Side-chain requirements of a minibinder against a Frigidibacter DUF1849 protein

The target was a DUF1849 family protein from Frigidibacter, with the sequence: MARKWTASRTTLTAAVAGLMLCGPAAAATFTPPQGCTPSMTVQMRGCLVAHYFTCEGDAPGDQWDTLYDADGPFFSAKVDSEFQWIESWEFSPPQRTVLEEPSRDAASFSGLLETGEDTYDFSTLSEDGYRRSYVGVDRLTGESAVIDGIELEVTEFEIEEKTDTGEVVARRWGNQYVHRDWRLFFSGRETFENPEGRLPTDNTPVDFIFPGEPGYLSTVPLFGCDELMSQTAPALEMDHG

The starting design was a helical minibinder of 68 residues: METLRERADEIAEEHPDVAEYIEPARESDDPEEILEALRRGAASYPGELPSELRDLIRRALEVVEALR

Folding the sequences together gives this model.
Amino acid sequence: MARKWTASRTTLTAAVAGLMLCGPAAAATFTPPQGCTPSMTVQMRGCLVAHYFTCEGDAPGDQWDTLYDADGPFFSAKVDSEFQWIESWEFSPPQRTVLEEPSRDAASFSGLLETGEDTYDFSTLSEDGYRRSYVGVDRLTGESAVIDGIELEVTEFEIEEKTDTGEVVARRWGNQYVHRDWRLFFSGRETFENPEGRLPTDNTPVDFIFPGEPGYLSTVPLFGCDELMSQTAPALEMDHG
Amino acid sequence: METLRERADEIAEEHPDVAEYIEPARESDDPEEILEALRRGAASYPGELPSELRDLIRRALEVVEALR
Repeated sequence: MARKWTASRTTLTAAVAGLMLCGPAAAATFTPPQGCTPSMTVQMRGCLVAHYFTCEGDAPGDQWDTLYDADGPFFSAKVDSEFQWIESWEFSPPQRTVLEEPSRDAASFSGLLETGEDTYDFSTLSEDGYRRSYVGVDRLTGESAVIDGIELEVTEFEIEEKTDTGEVVARRWGNQYVHRDWRLFFSGRETFENPEGRLPTDNTPVDFIFPGEPGYLSTVPLFGCDELMSQTAPALEMDHG
Repeated sequence: METLRERADEIAEEHPDVAEYIEPARESDDPEEILEALRRGAASYPGELPSELRDLIRRALEVVEALR
């Protein structure tokens, strides 16, 4: 999925309030935006948890997720039924990024399912005018996996991130998983590369959690957290696709 | 009604290869200590986590959150 772009800025607020008797800690439950309905929580390796939801007023097939790491929510994104990156948000500070239309080669989940391969070439534009282009390919490998009782198809992918002038600033490749009926990609074992080096990651799903199950909407990542160290975050990257 | 500790004991019996990794969770009565011990054990375990252990970890988190 995505990784944190920036170190959090800590404003030291010394609230020396008088100590009241213990109450409940701050809520550890994800609350979707007003008008939205959550449907699934996914615990992933790599100390991440994602919450999936849909919202009134969105086009049919649009789906949101919000990602949490150990420090809290850091990324939220909407994809359409073709898994185009319609809109995304960073949280600290808030920053919105949108898909620039038309794409030179739009991502096509349908094309991937029909032919086993989907190439794409599209650009995004952030509120501060920062443009990025993404050129890549997804391929069905023909292998399947079952994770937490959920049947998935294995993909391999590669993608390049480029500046306005065509300079390749990052690459990512590896395997992911698709759910044919949900029309979603899930992370796998992946490698991120930029001029400073390579970073292997494994954000493979561990648990798929539905309403009424323990851990549904929990904002606390449970798995892969002992490797959580203070790292300089690589460039934020949306999962695709 | 089964406690977190009692469930951890059962899992250790059902999955002997997991037992050494979750031993600290079986030595505590504090849900927060149990949760942390289970998470550390799961992180150290070299194989695929049994679904019963993953379920216990999620349940333990629920108990801890209910007590806060």

The site consisted mainly of a target loop bearing Pro214, Val220, Pro221, Leu222 and Phe223, together with the strand residues Asp207 and Ile209. From binder helix 4, Arg54 formed salt bridges with target Asp148 and Asp207, and Arg58 also paired with Asp207. Ile57, Leu61 and Glu62 of the same helix lay against the target loop, as did binder Arg39 and Leu49, while binder Glu65 reached target Ala28. All structures and binding effects described here were computed and would need confirmation by experiment. Each trial introduced a mutation into the template, the best design at that point, and was judged against it.

In the presence of R59I, predicted binding appeared diminished. Arg59, in binder helix 4, had only grazed target Pro214, whereas isoleucine packed against its ring. The binder also shifted: its Glu62 gained a hydrogen bond to the backbone of target Gly215, and its Glu65 left target Ala28. This rearrangement may have cost more than the local packing returned, and the starting design remained the template.

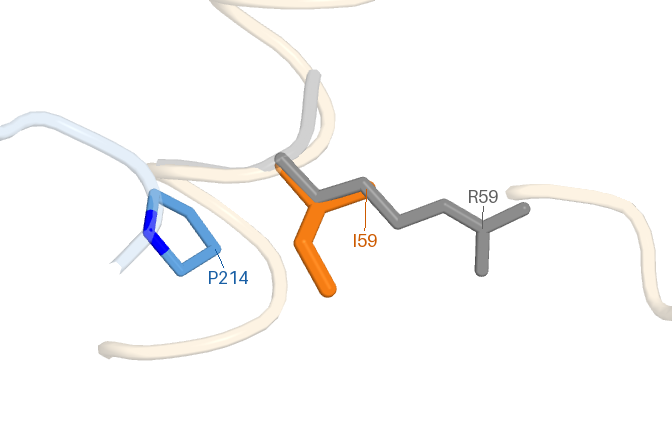
R59I beside target Pro214, with the old side chain in gray, the new one in orange and the target in blue. Only one of the repeated predictions is pictured each time, with dashes for its possible hydrogen bonds; the discussion ignores those that don't recur across predictions.

For L61N, computed binding was far lower. Leu61 of binder helix 4 had rested on target Val220 and Leu222, and the variant could not be placed reliably on the target. A polar amide was probably a poor match for these aliphatic side chains, which offer no hydrogen bonds to replace those it makes with water.

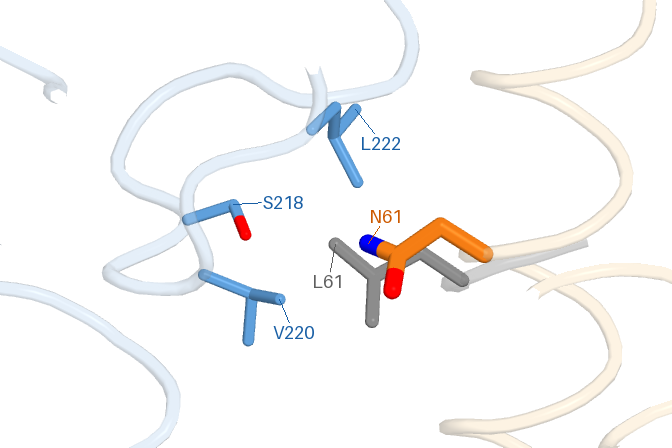
L61N with target Ser218, Val220 and Leu222.

Carrying I57F, the binder was predicted to engage the target much less readily. Ile57 in helix 4 had packed against target Leu222. Phenylalanine kept that contact and added target Phe223, but binder Arg39 lost its packing against Leu222. The larger, rigid ring may have crowded a space that isoleucine already filled well.

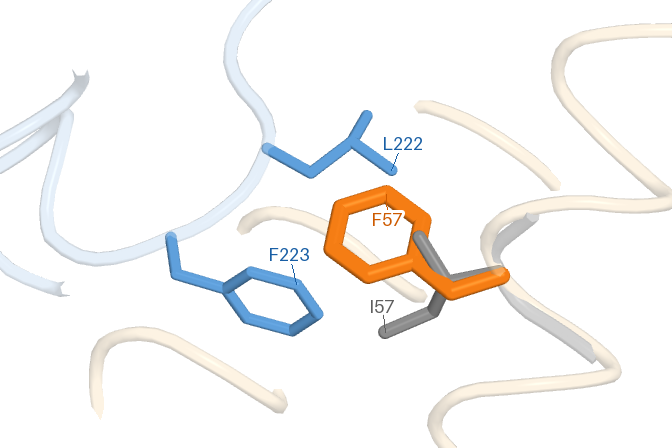
I57F with target Leu222 and Phe223.

The next trial concerned R68T, which made little difference to predicted binding. Neither arginine nor threonine held a persistent target contact at the binder's C terminus, and the mutation was not retained.

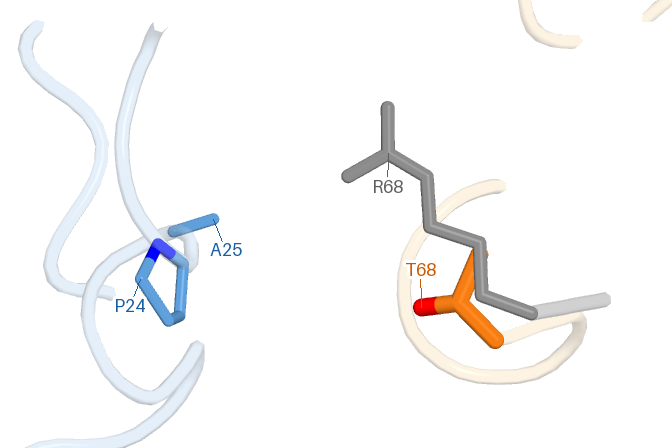
R68T with target Pro24 and Ala25.

It seemed that L35F left modelled affinity higher. Leu35 in binder helix 3 had made no lasting contact, whereas phenylalanine reached target Leu222. Elsewhere, binder Glu62 gained a hydrogen bond to the backbone of target Gly215, and binder Leu61 gave up its contact with Leu222. The longer hydrophobic side chain plausibly closed a gap between helix 3 and the target loop. This variant became the template.

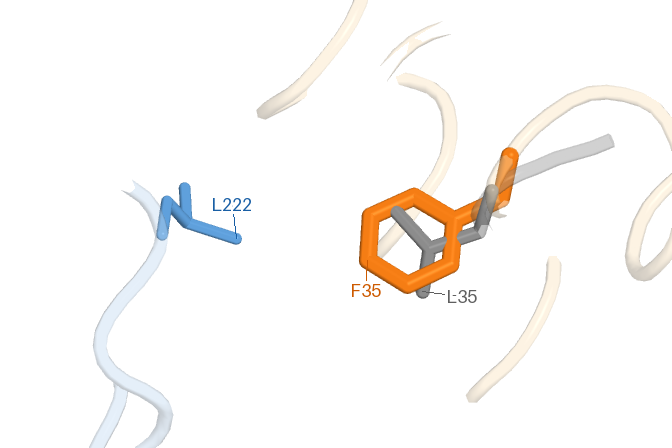
L35F with target Leu222.

What M1P did, in essence, was leave predicted binding as it was. The binder's N-terminal residue had no stable contact with the target in either form, and methionine was kept.

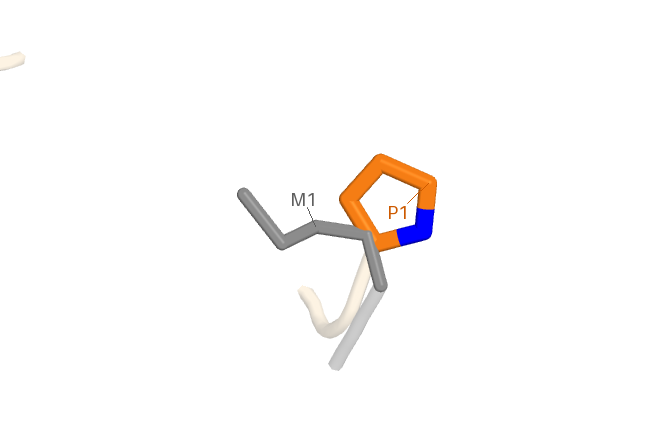
M1P, with no target residue near enough to be drawn.

In the presence of R58L, computed binding appeared greatly diminished. Binder Arg58 had combined its salt bridge to target Asp207 with a hydrogen bond to the backbone of Pro214 and packing against Asp207, Ile209 and Pro214. Leucine can supply only the nonpolar part of these interactions, which probably explained why no dependable binding arrangement emerged.

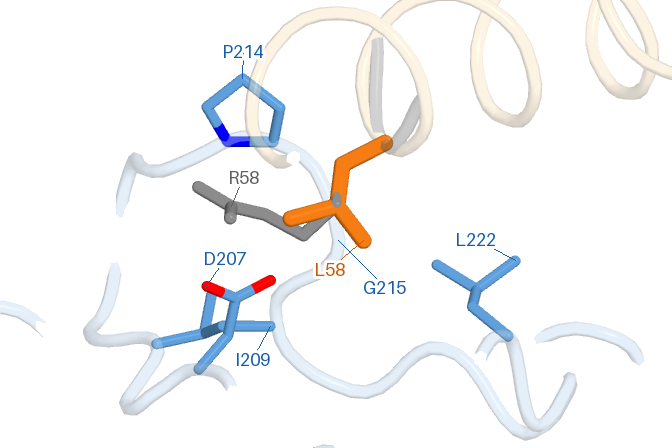
R58L laid onto the template's pose, with target Asp207, Ile209, Pro214, Gly215 and Leu222.

For R58H, predicted binding was far lower. Histidine hydrogen-bonded to target Asp207 and contacted Gln43, Ile209, Pro214, Gly215 and Leu222, but the salt bridge and the bond to the Pro214 backbone were gone. Broad contact by a shorter, largely neutral side chain apparently could not replace the charge and reach of arginine.

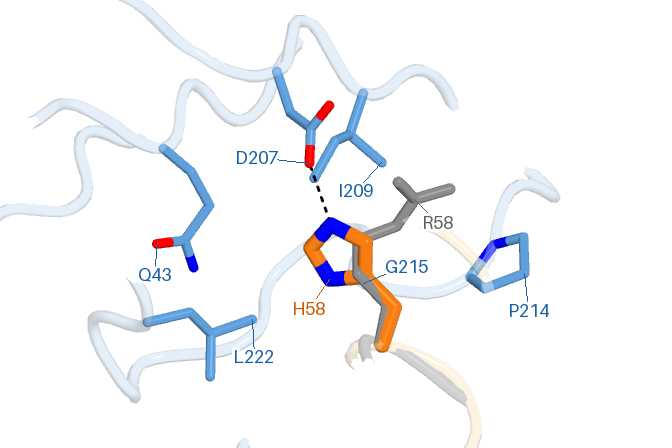
R58H with the earlier binder laid onto the new pose, showing target Gln43, Asp207, Ile209, Pro214, Gly215 and Leu222.

With R59I introduced into the template containing L35F, the binder was predicted to bind more readily. As before, isoleucine turned a glancing contact with target Pro214 into nonpolar packing, but this time the pose held and no other contact was lost. The two R59I trials differed only in L35F, so Phe35 may have settled the binder in a position where the added packing came without disruption. R59I was carried forward alongside L35F.

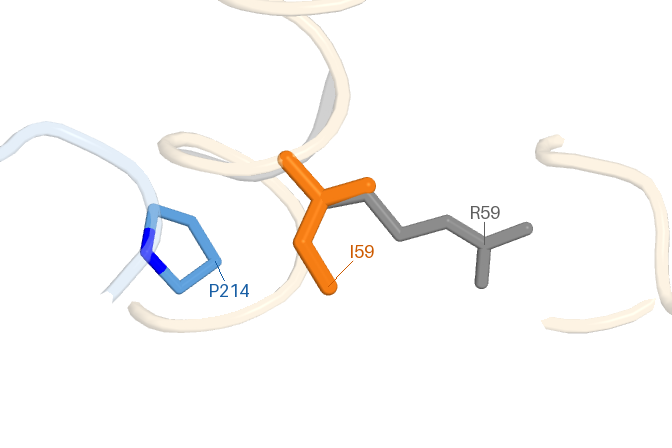
R59I with target Pro214.

The following trial concerned R58W, which severely weakened predicted binding. The contacts of binder Arg58 with target Asp207, Ile209 and Pro214 gave way to a complex too uncertain to interpret. Tryptophan is bulky and uncharged, and the loss of charge pairing with Asp207 offered a likely explanation common to all three replacements at this position.

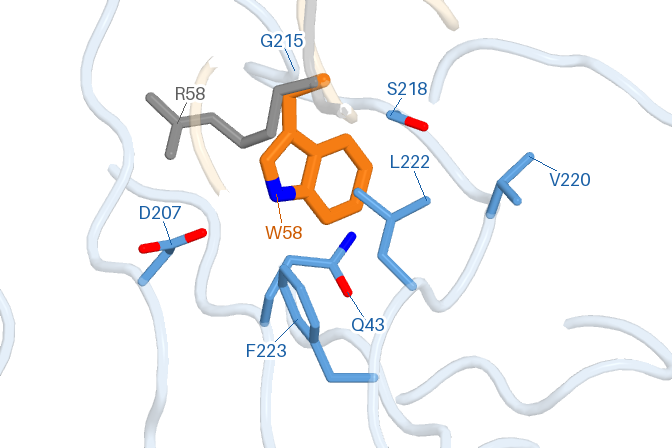
R58W laid onto the template's pose, with nearby target residues including Asp207, Gly215, Leu222 and Phe223.

It seemed that R39I left computed affinity about where it was. In this template, Arg39 of binder helix 3 only brushed target Val220, Pro221 and Leu222. Isoleucine packed against Leu222, while binder Arg58 traded packing against target Asp207 for Gly215. These small changes may have offset one another, and Arg39 was retained.

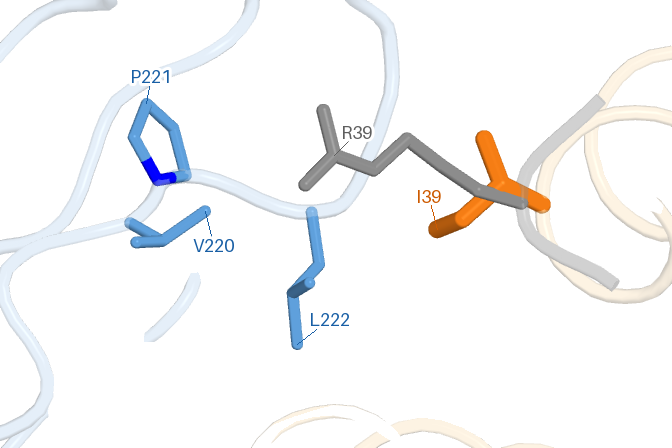
R39I with target Val220, Pro221 and Leu222.

The effect of E23R was essentially to leave predicted binding unchanged. This position in binder helix 2 formed no regular target contact with either side chain, which presumably made even a charge reversal tolerable. The template kept Glu23.

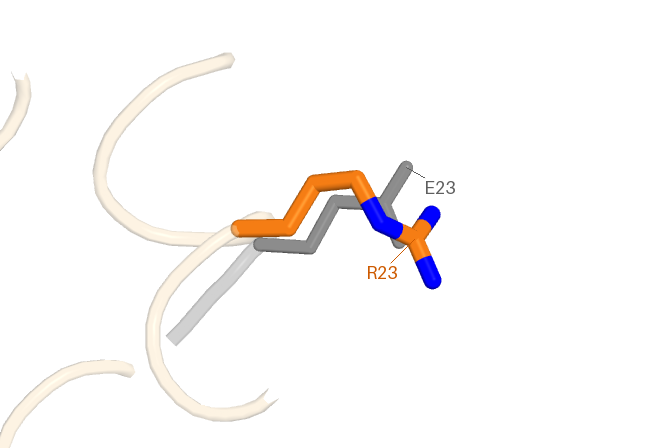
E23R, with no target residue within drawing distance.

In the presence of E65K, modelled binding appeared sharply diminished. Glu65, near the end of binder helix 4, had only light contact with target Ala28 and Val220, yet the lysine variant had no trustworthy placement. Those contacts did not explain so large an effect, although the reversed charge may have altered the local electrostatics.

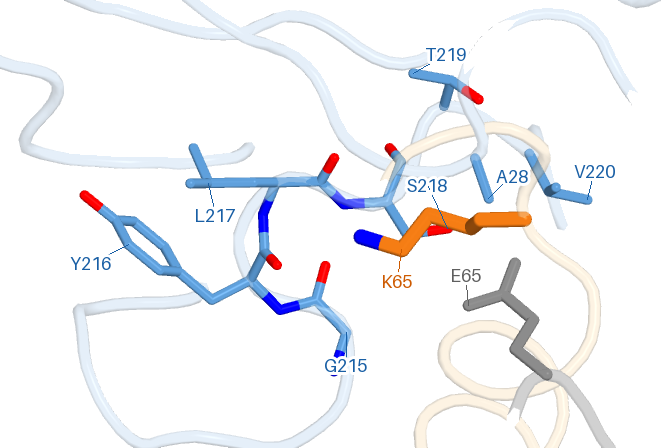
E65K laid onto the template's pose, with target Ala28 and the stretch from Gly215 to Val220.

For D55E, predicted binding was higher. Asp55 in binder helix 4 had lacked a consistent target contact, while glutamate, one methylene longer with the same charge, just reached target Pro214. Binder Arg58 moved its packing from target Asp207 to Gly215 while keeping the salt bridge. The same exchange had accompanied R39I without benefit, so the contacts gave only a partial explanation. D55E joined L35F+R59I in the template.

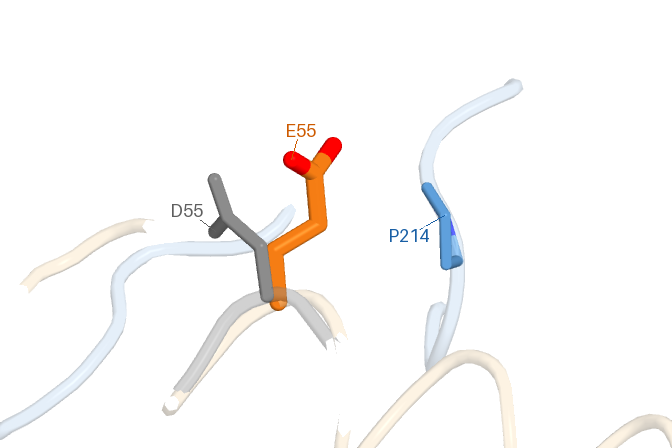
D55E with target Pro214.

Bearing E65D, the binder was expected to bind the target less readily. Aspartate preserved the charge of binder Glu65 and its faint contact with target Ala28, but no longer reached Val220. Together with E65K, this suggested that both length and negative charge mattered here, though the contacts were too marginal to establish why.

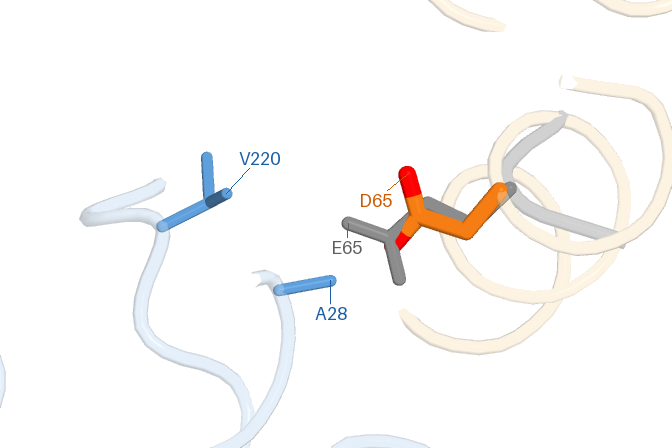
E65D with target Ala28 and Val220.

The next trial concerned R54Y, which greatly weakened predicted binding. Binder Arg54 had bridged target Asp148 and Asp207 while lying against Asp207 and Phe223, and the tyrosine variant yielded no credible docked structure. An aromatic ring might suit Phe223, but it cannot balance neighbouring carboxylates, so the missing positive charge was the probable cause. Arg54 was retained.

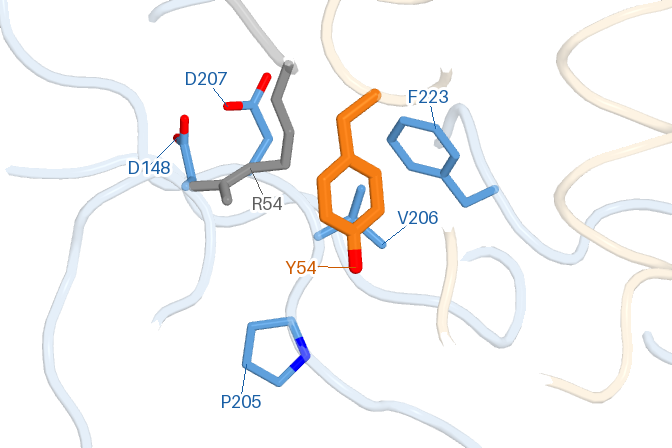
R54Y with target Asp148, Pro205, Val206, Asp207 and Phe223.

The best design overall carried L35F+D55E+R59I. It had a confidently modelled interface and was predicted to bind far better than the starting design. Its sequence was: METLRERADEIAEEHPDVAEYIEPARESDDPEEIFEALRRGAASYPGELPSELRELIRIALEVVEALR

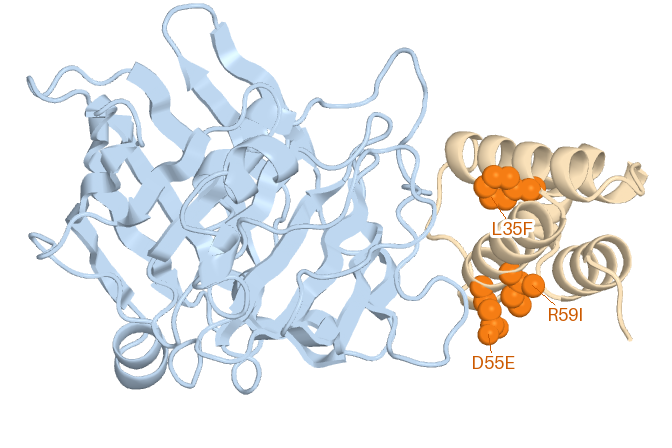
The final complex, with the target in pale blue, the binder in pale orange and the side chains of L35F+D55E+R59I as orange spheres.

Taken together, the predictions favored arginine at binder positions 54 and 58, the former pairing with target Asp148 and Asp207 and the latter linking Asp207 to the Pro214 backbone. Beside these charged anchors they favored a hydrophobic surface fitted to the target loop, with binder Phe35 and Ile57 on Leu222, Leu61 on Val220 and, once Phe35 was present, Ile59 on Pro214. Glutamate was preferred to aspartate at binder positions 55 and 65, for less certain reasons. Binder Leu49 against target Phe223 and binder Glu62 against target Pro214 and Gly215 also belonged to the interface but were never varied, while position 39 accepted either arginine or isoleucine. The predictions argued against replacing either anchoring arginine, enlarging position 57 to phenylalanine, placing a polar amide at position 61, or shortening Glu65 or reversing its charge.